# A nanobody against a Solanoideae disease resistance protein

The target was a disease resistance protein from the plant subfamily Solanoideae, possibly a single domain of it.

Target sequence: MMVLLDSRLTEDPMPILGMLTNLRNLKFFRAYEGKEITCSDNSFSQLEILRLDCLENLERWHLATSAMPHIKGFAIHRCPKLKEIPERMKEVKITPFR

Starting nanobody: EVQLVESGGGLVQPGRSLTLSCAASGFTVSTYIMGWYRQAPGKQRELVAAIGDEKTYYIDSVRGRFTISRDNAKNSIYLQMNSLRPEDTALYYCARFVISGRRSLLGTYWGQGTQVTVSS

Computed backbone of the complex, before any changes:
């Protein structure tokens, strides 16, 4: 499990994180201050659970069709400027993570 | 000490090609995700391409024109830039990405950069 806690990155970390072949669980809490994240084709190949929290400036999330092929749990909280999540993510079960 | 030394930049006409090189010392490039960033005047630095163990990444505006590669024997990475456009004008930086396992913090080491100018 990987947790970016209070990192406040100014550059989109998703292209780099999406190259990690053993990443199954990713949590963000105040980790990124930019307006846009991009998950490219074939990225996050083993990711099963994603949690986004307190990304206050995030406005756009670009999710390629082939990204996160095994995603099965998603949560998003306190991302006030993100008007829509990608359609695929609307169908992913919201699962509390322990 | 970790050092990243970029080279290969220059002034070229639109449609031409350049190859950027990044020589690394103080670490082994094959054990890290390596990448190229660029920063145009007045703009935020943006990731252009990255190379890991089995995967490459490119932003959409360079996909199909730029190729990142690695030569482990020379401990170096390269960026082949074809079909250059004026909007590719920027200072190009080699980068090493570090991800801390304890807190999973993302860190980056940067070289000094090499200037690419695409102008008629």

The site was largely hydrophobic, centred on the target's helical residues P13, P15, I16 and M19 and extending to a strand containing M2 and V3. The binder's CDR1 and CDR2 lay against the helical patch, CDR3 reached the strand, and framework residues Y37 and R45 met target E11. All structures and binding outcomes here were computed predictions, not measurements.

## CDR3 and CDR2 around the helical patch

The first variant, I99F, enlarged a CDR3 isoleucine that rested on target M2 and L20. After this mutation, the binder was predicted to hold the target about as tightly as the starting design. The ring also reached target I16 and L17, with no evident benefit, and I99 stayed.

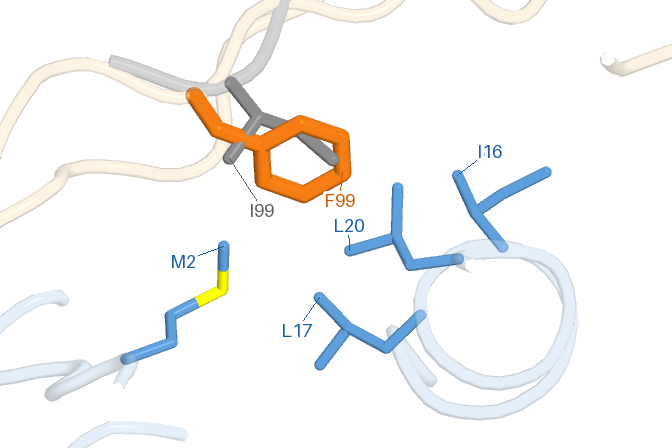
I99F with target M2, I16, L17 and L20; close-ups show the old side chain in gray, the new one in orange and target residues in blue. Dashes in these pictures mark polar contacts in a single prediction; only those that persist from model to model count as bonds in the text.

G52I added a side chain at a CDR2 glycine that grazed target M19. The variant was expected to be less able to bind and was dropped. It could not be placed on the target with confidence, so crowding by a side chain branched close to the backbone was only a possible cause.

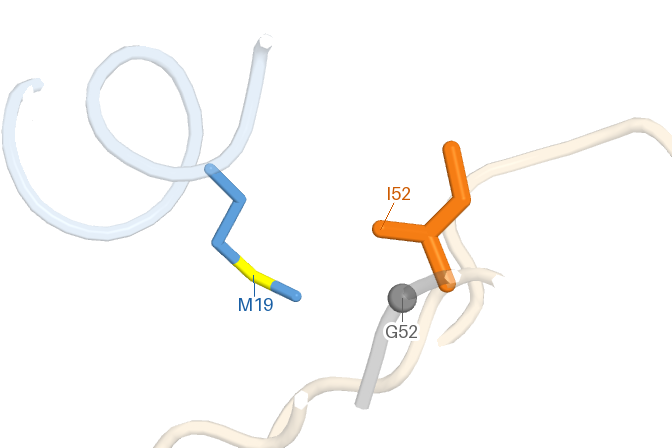
G52I with target M19.

T56G removed a CDR2 side chain that also just brushed target M19. This was a predicted downgrade to binding, and T56 stayed. No reliable pose emerged. Since threonine had so little contact to lose, glycine may have acted by loosening the CDR2 backbone.

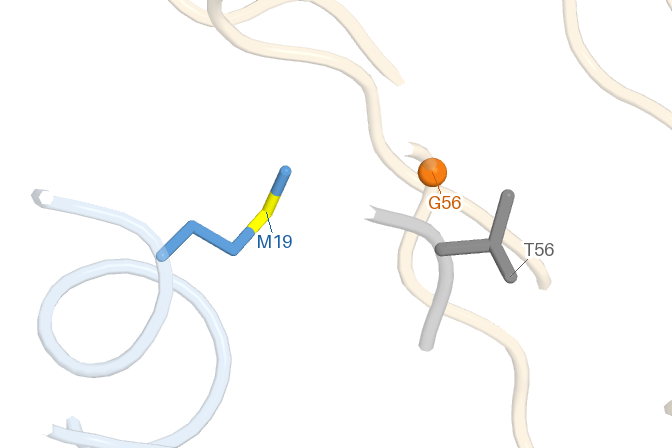
T56G with target M19.

I99Y put tyrosine in place of the isoleucine lying against target M2 and L20. It left predicted binding as it was and was not kept. The tyrosine met target M2, I16 and L17 but gave up L20. Neither aromatic ring seemed to offer more here than isoleucine.

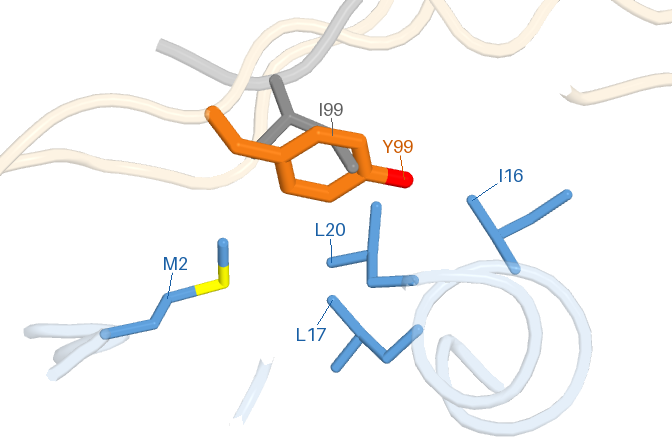
I99Y with target M2, I16, L17 and L20.

F97H changed a CDR3 phenylalanine that sat against target I16. Afterwards, the binder was predicted to hold on more tightly than the starting design, and this variant became the current lead. Histidine touched the same residue, so the contacts did not explain the gain. A smaller, more polar ring may simply have fitted better.

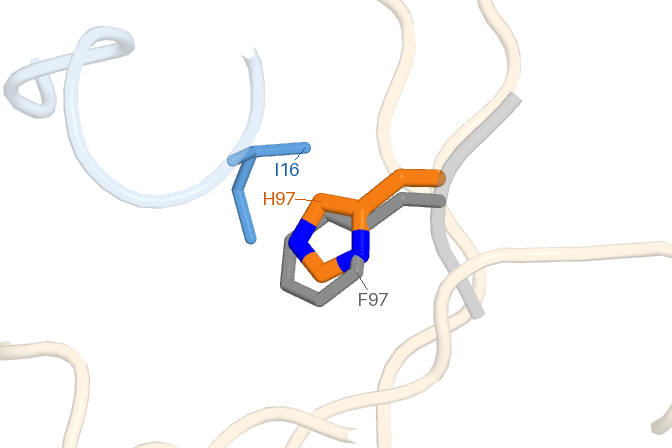
F97H with target I16.

## The target strand and the surface around M19

S104N altered a CDR3 serine that, in the current lead, only skimmed target V3, L4 and S7. The variant was expected to be just as able to bind. Asparagine settled against target M2, apparently adding little, and S104 stayed.

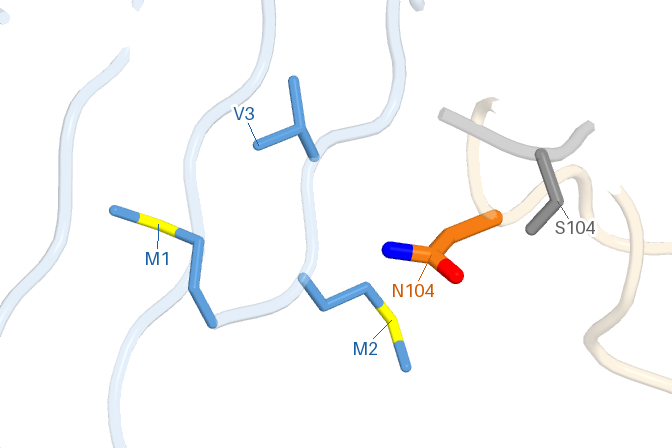
S104N with target M1, M2 and V3.

G101I replaced a CDR3 glycine that had no consistent contact with the target. It was a large upgrade to predicted binding and was carried forward. The isoleucine lay against target L20, N22 and L23, probably burying hydrophobic surface that glycine could not cover. Elsewhere in the loop, binder S104 gained packing and a backbone hydrogen bond at target V3, binder L106 reached target L17, and binder I99 left target M2.

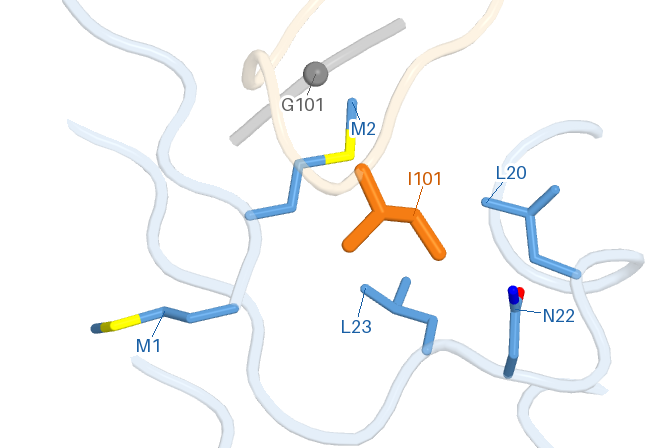
G101I, with the old binder laid onto the new pose, beside target M1, M2, L20, N22 and L23.

I51V/G52R/Y57L/S104N changed CDR2 and CDR3 together. Binder I51 and G52 had grazed target M19, binder Y57 had rested on target P15 and S40, and binder S104 had hydrogen-bonded to the backbone of target V3. The combination strengthened predicted binding and became the current lead.

Binder R52 lay along target M19 and hydrogen-bonded to its backbone, a role suited to a long, flexible side chain with a polar tip. Binder L57 covered target P15 and M19, while V51 stayed peripheral and N104 kept the serine's contacts. Binder Q44 gained a hydrogen bond to the backbone of target T10, and binder R45 and I101 gained packing with target E11 and M2, respectively. Binder K55 lost its hydrogen bond to the backbone of target N42. Better enclosure of target M19 was a plausible reason, but no single mutation could be credited.

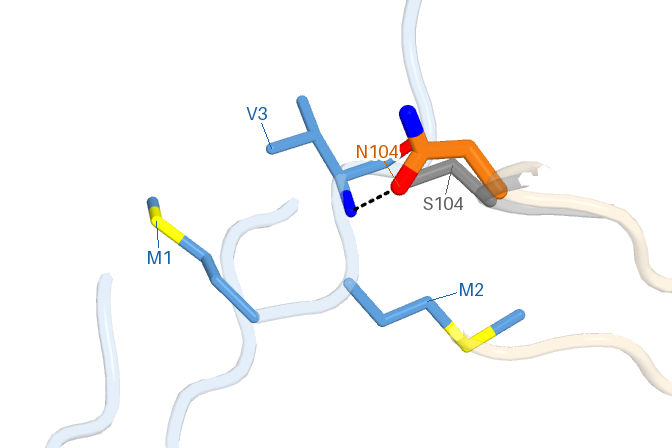
S104N with target M1, M2 and V3.

N104Q lengthened the asparagine that touched target V3 and hydrogen-bonded to its backbone. After this mutation, the binder was predicted to hold on more loosely than the current lead, so N104 stayed. Glutamine kept the packing but lost the hydrogen bond, although binder I99 regained target M2. The extra methylene probably carried the amide out of position.

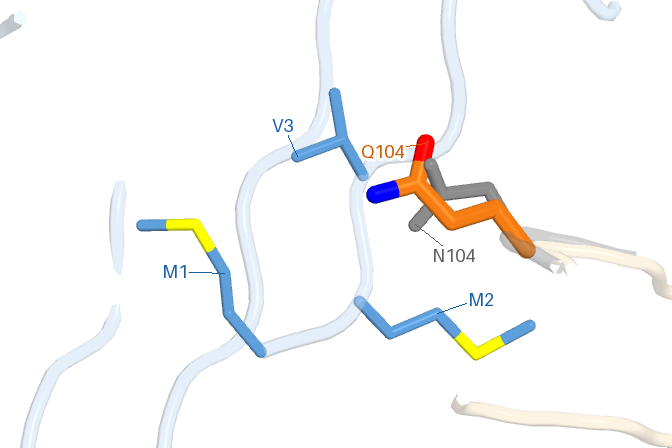
N104Q with target M1, M2 and V3.

R52S/K55V/H97F/N104W replaced the residues hydrogen-bonded to target M19 and V3, a lysine that brushed target M19, and the histidine on target I16. The variant was expected to be far less able to bind and was discarded. Its pose was too uncertain to read. Losing the backbone hydrogen bonds and reversing F97H were likely contributors, but their effects could not be separated.

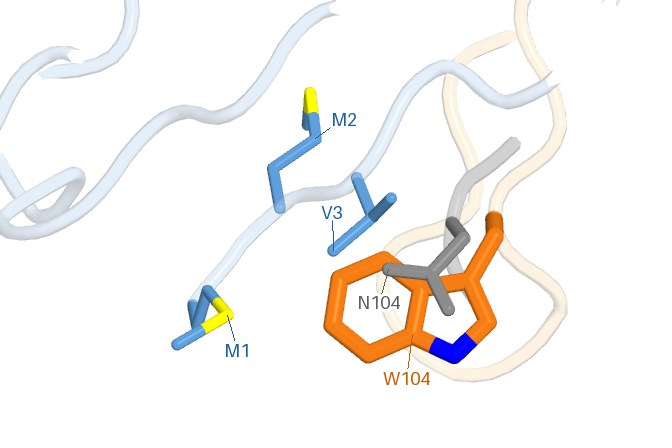
N104W with target M1, M2 and V3.

## The helical face from target P13 to M19

H97L exchanged the ring on target I16 for a branched aliphatic side chain. It was a large downgrade to predicted binding and was not kept. Leucine still touched target I16, now joined by binder I99, but binder I33 and R52 both lost their hold on target M19. This suggested that position 97 influenced how the other loops were seated.

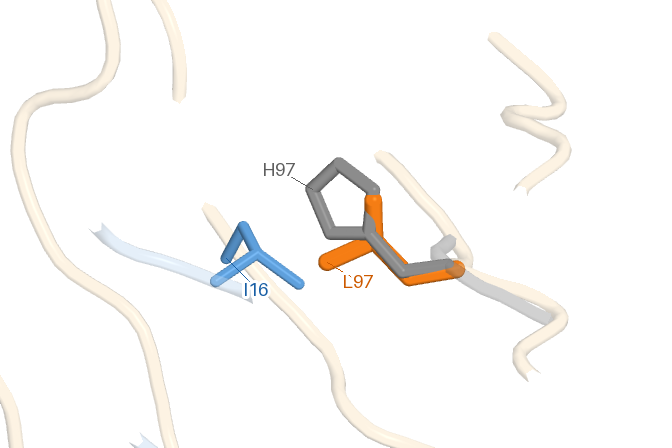
H97L with target I16.

L106Y enlarged a CDR3 leucine lying on target L4, P13 and L17. The mutation strengthened predicted binding and joined the current lead. Tyrosine kept those contacts and added target L9 and I16, while binder Q44 lost its hydrogen bond to target T10. The broad ring probably filled more of the hydrophobic surface between strand and helix.

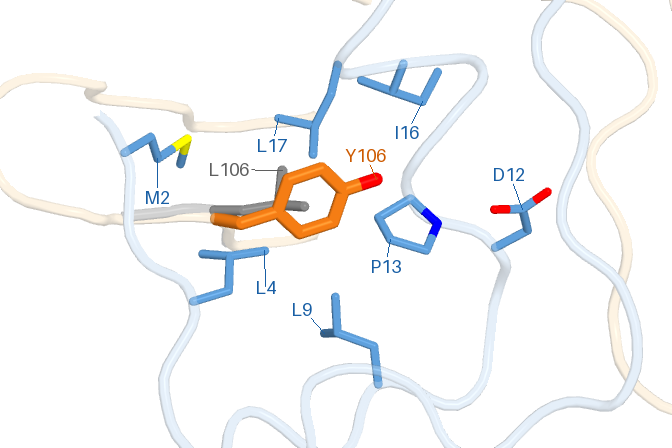
L106Y with target M2, L4, L9, D12, P13, I16 and L17.

L57Y restored the original tyrosine where leucine touched target P15 and M19. After the reversion, the binder was predicted to hold on about as tightly as the current lead, and L57 stayed. Tyrosine kept target P15 and traded M19 for S40, apparently an even exchange.

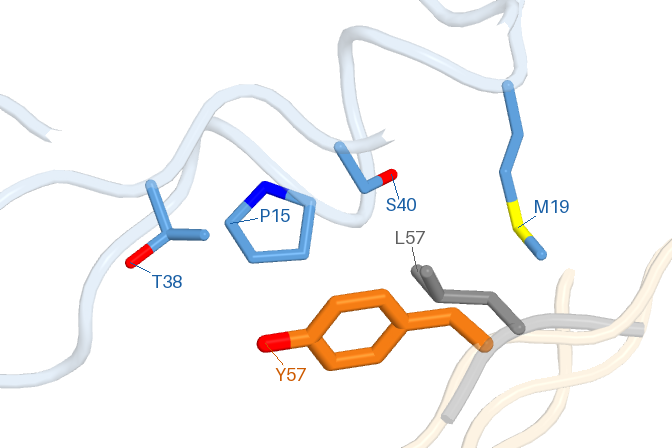
L57Y with target P15, M19, T38 and S40.

L57I/I101L/L105I/Y106V reshaped several side chains at once. Binder L57 had covered target P15 and M19, and binder I101 had covered target M2, L20, N22 and L23. Binder L105 had grazed target M2, while binder Y106 had spanned target L4, L9, P13, I16 and L17. The variant was expected to be much less able to bind and was dropped.

Binder V106 reached only target M2 and L4, and binder L101 missed target L20. Contacts at positions 57 and 105 were unchanged. Binder L47 also lost target I16, while binder I99 gained target L17. Reduced coverage at 106, and perhaps 101, seemed the likeliest cause, though neither mutation was tested alone.

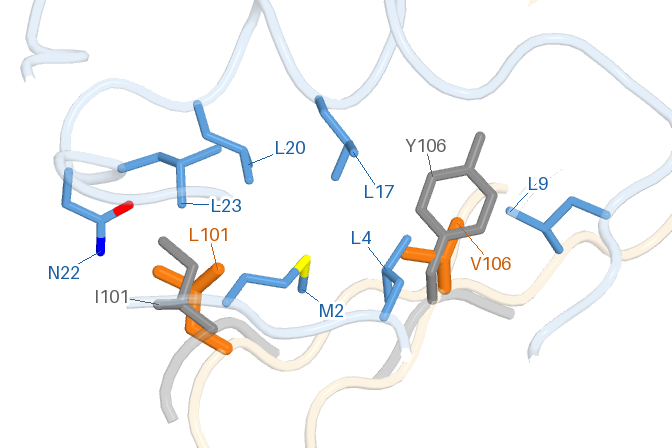
Y106V and I101L with target M2, L4, L9, L17, L20, N22 and L23.

A50Y put a large ring in place of a CDR2 alanine that sat on target M19. This was a predicted downgrade, and A50 stayed. Tyrosine touched target I16 as well as M19, but binder R52 lost its hydrogen bond to that methionine and binder L57 lost its packing there. The added bulk probably displaced its neighbours.

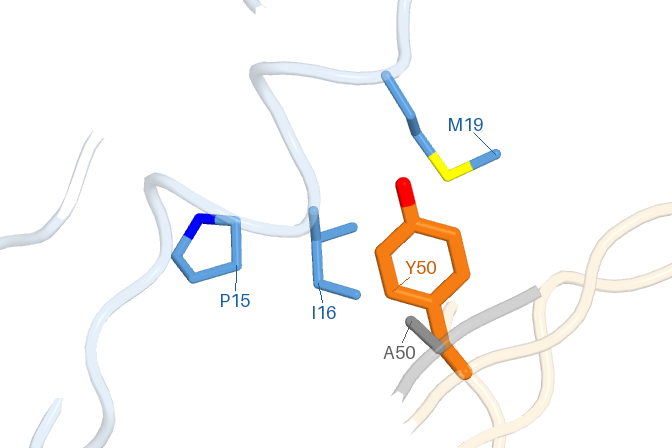
A50Y with target P15, I16 and M19.

L57V shortened the leucine on target P15 and M19. It left predicted binding essentially unchanged and was not adopted. Valine only skimmed target P15, M19 and S40, while binder I99 picked up target L17. Close packing at position 57 appeared to be dispensable.

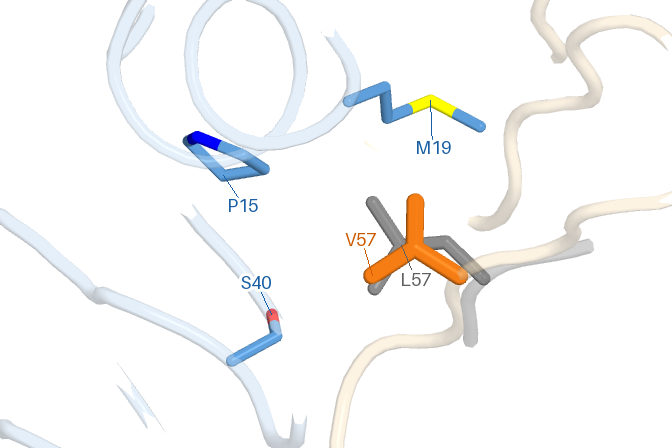
L57V with target P15, M19 and S40.

H97Y enlarged the ring against target I16. With this mutation, the binder was predicted to hold on more loosely than the current lead, so H97 stayed. Tyrosine still met target I16, but binder L47 no longer did. Like phenylalanine, it may have been too large, while the leucine result suggested that ring shape or polarity mattered as well.

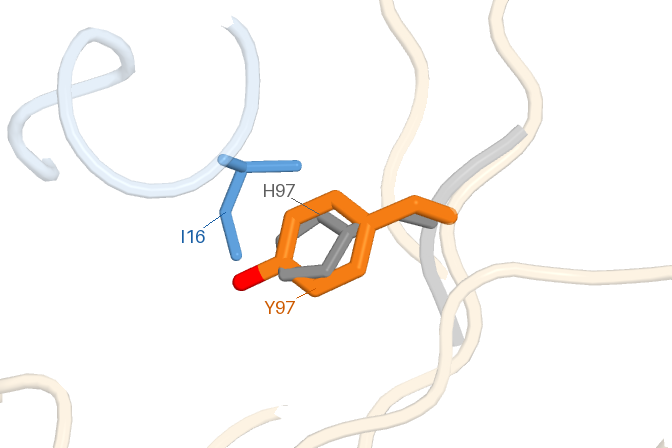
H97Y with target I16.

## The rim of the interface

L105V trimmed a CDR3 leucine in marginal contact with target M2. The variant was expected to be just as able to bind, and L105 stayed. Valine made the same glancing contact, consistent with a side chain that contributed little.

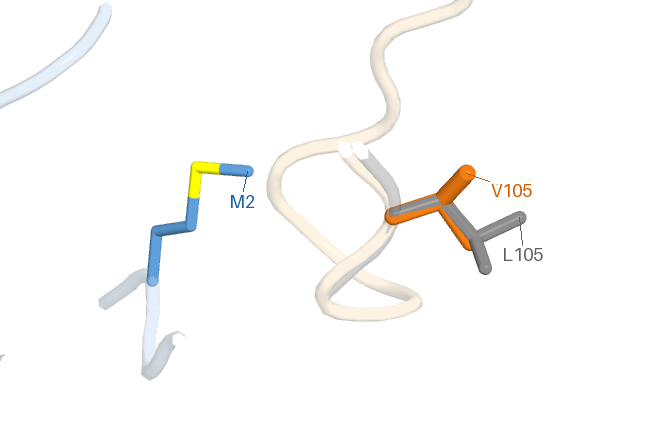
L105V with target M2.

K55L removed the charge from a CDR2 position that brushed target M19. It was neutral for predicted binding and was not kept. Leucine touched that methionine just as lightly, so it probably buried little extra surface.

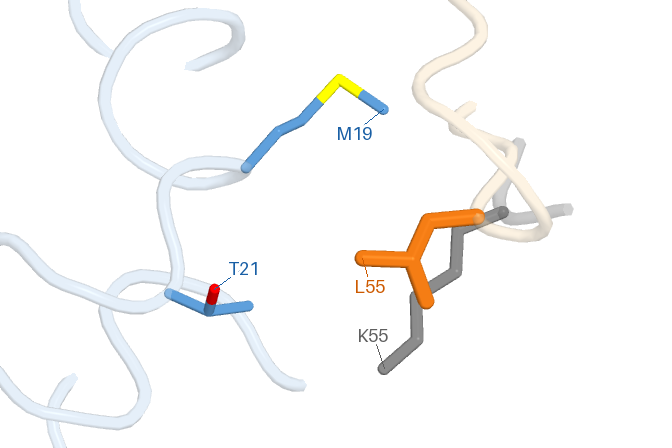
K55L with target M19 and T21.

## The interface as a whole

The best design carried I51V/G52R/Y57L/F97H/G101I/S104N/L106Y. It was predicted to bind far better than the starting nanobody, with a confidently modelled interface.

Final nanobody: EVQLVESGGGLVQPGRSLTLSCAASGFTVSTYIMGWYRQAPGKQRELVAAVRDEKTLYIDSVRGRFTISRDNAKNSIYLQMNSLRPEDTALYYCARHVISIRRNLYGTYWGQGTQVTVSS

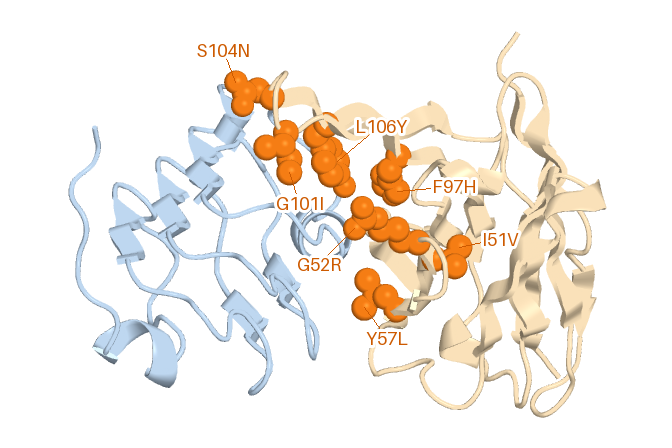
The whole final complex, with the target in pale blue, the binder in pale orange and side chains that differ from the start as orange spheres.

The predictions favored a CDR3 that covered the target's hydrophobic surface, with isoleucine at 101 against target L20 and L23 and tyrosine at 106 between strand and helix. At 97, facing target I16, they preferred histidine to phenylalanine, tyrosine or leucine. At 104, a short polar residue, serine or asparagine, could hydrogen-bond to the backbone of target V3.

Around target M19, the favored binder had I33, a small residue at 50 and arginine at 52, although the arginine was never introduced alone. In the framework, binder L47 covered target P15 and I16, and binder R45 formed a salt bridge with target E11, flanked by binder Y37 and W110. Those framework positions were not varied. Binder positions 55, 57, 99 and 105 tolerated the single mutations tried, without gain.

The predictions argued against a bulky ring at 50, isoleucine at 52, glycine at 56 and a longer side chain at 104. Less directly, they also argued against shrinking the side chain at 106.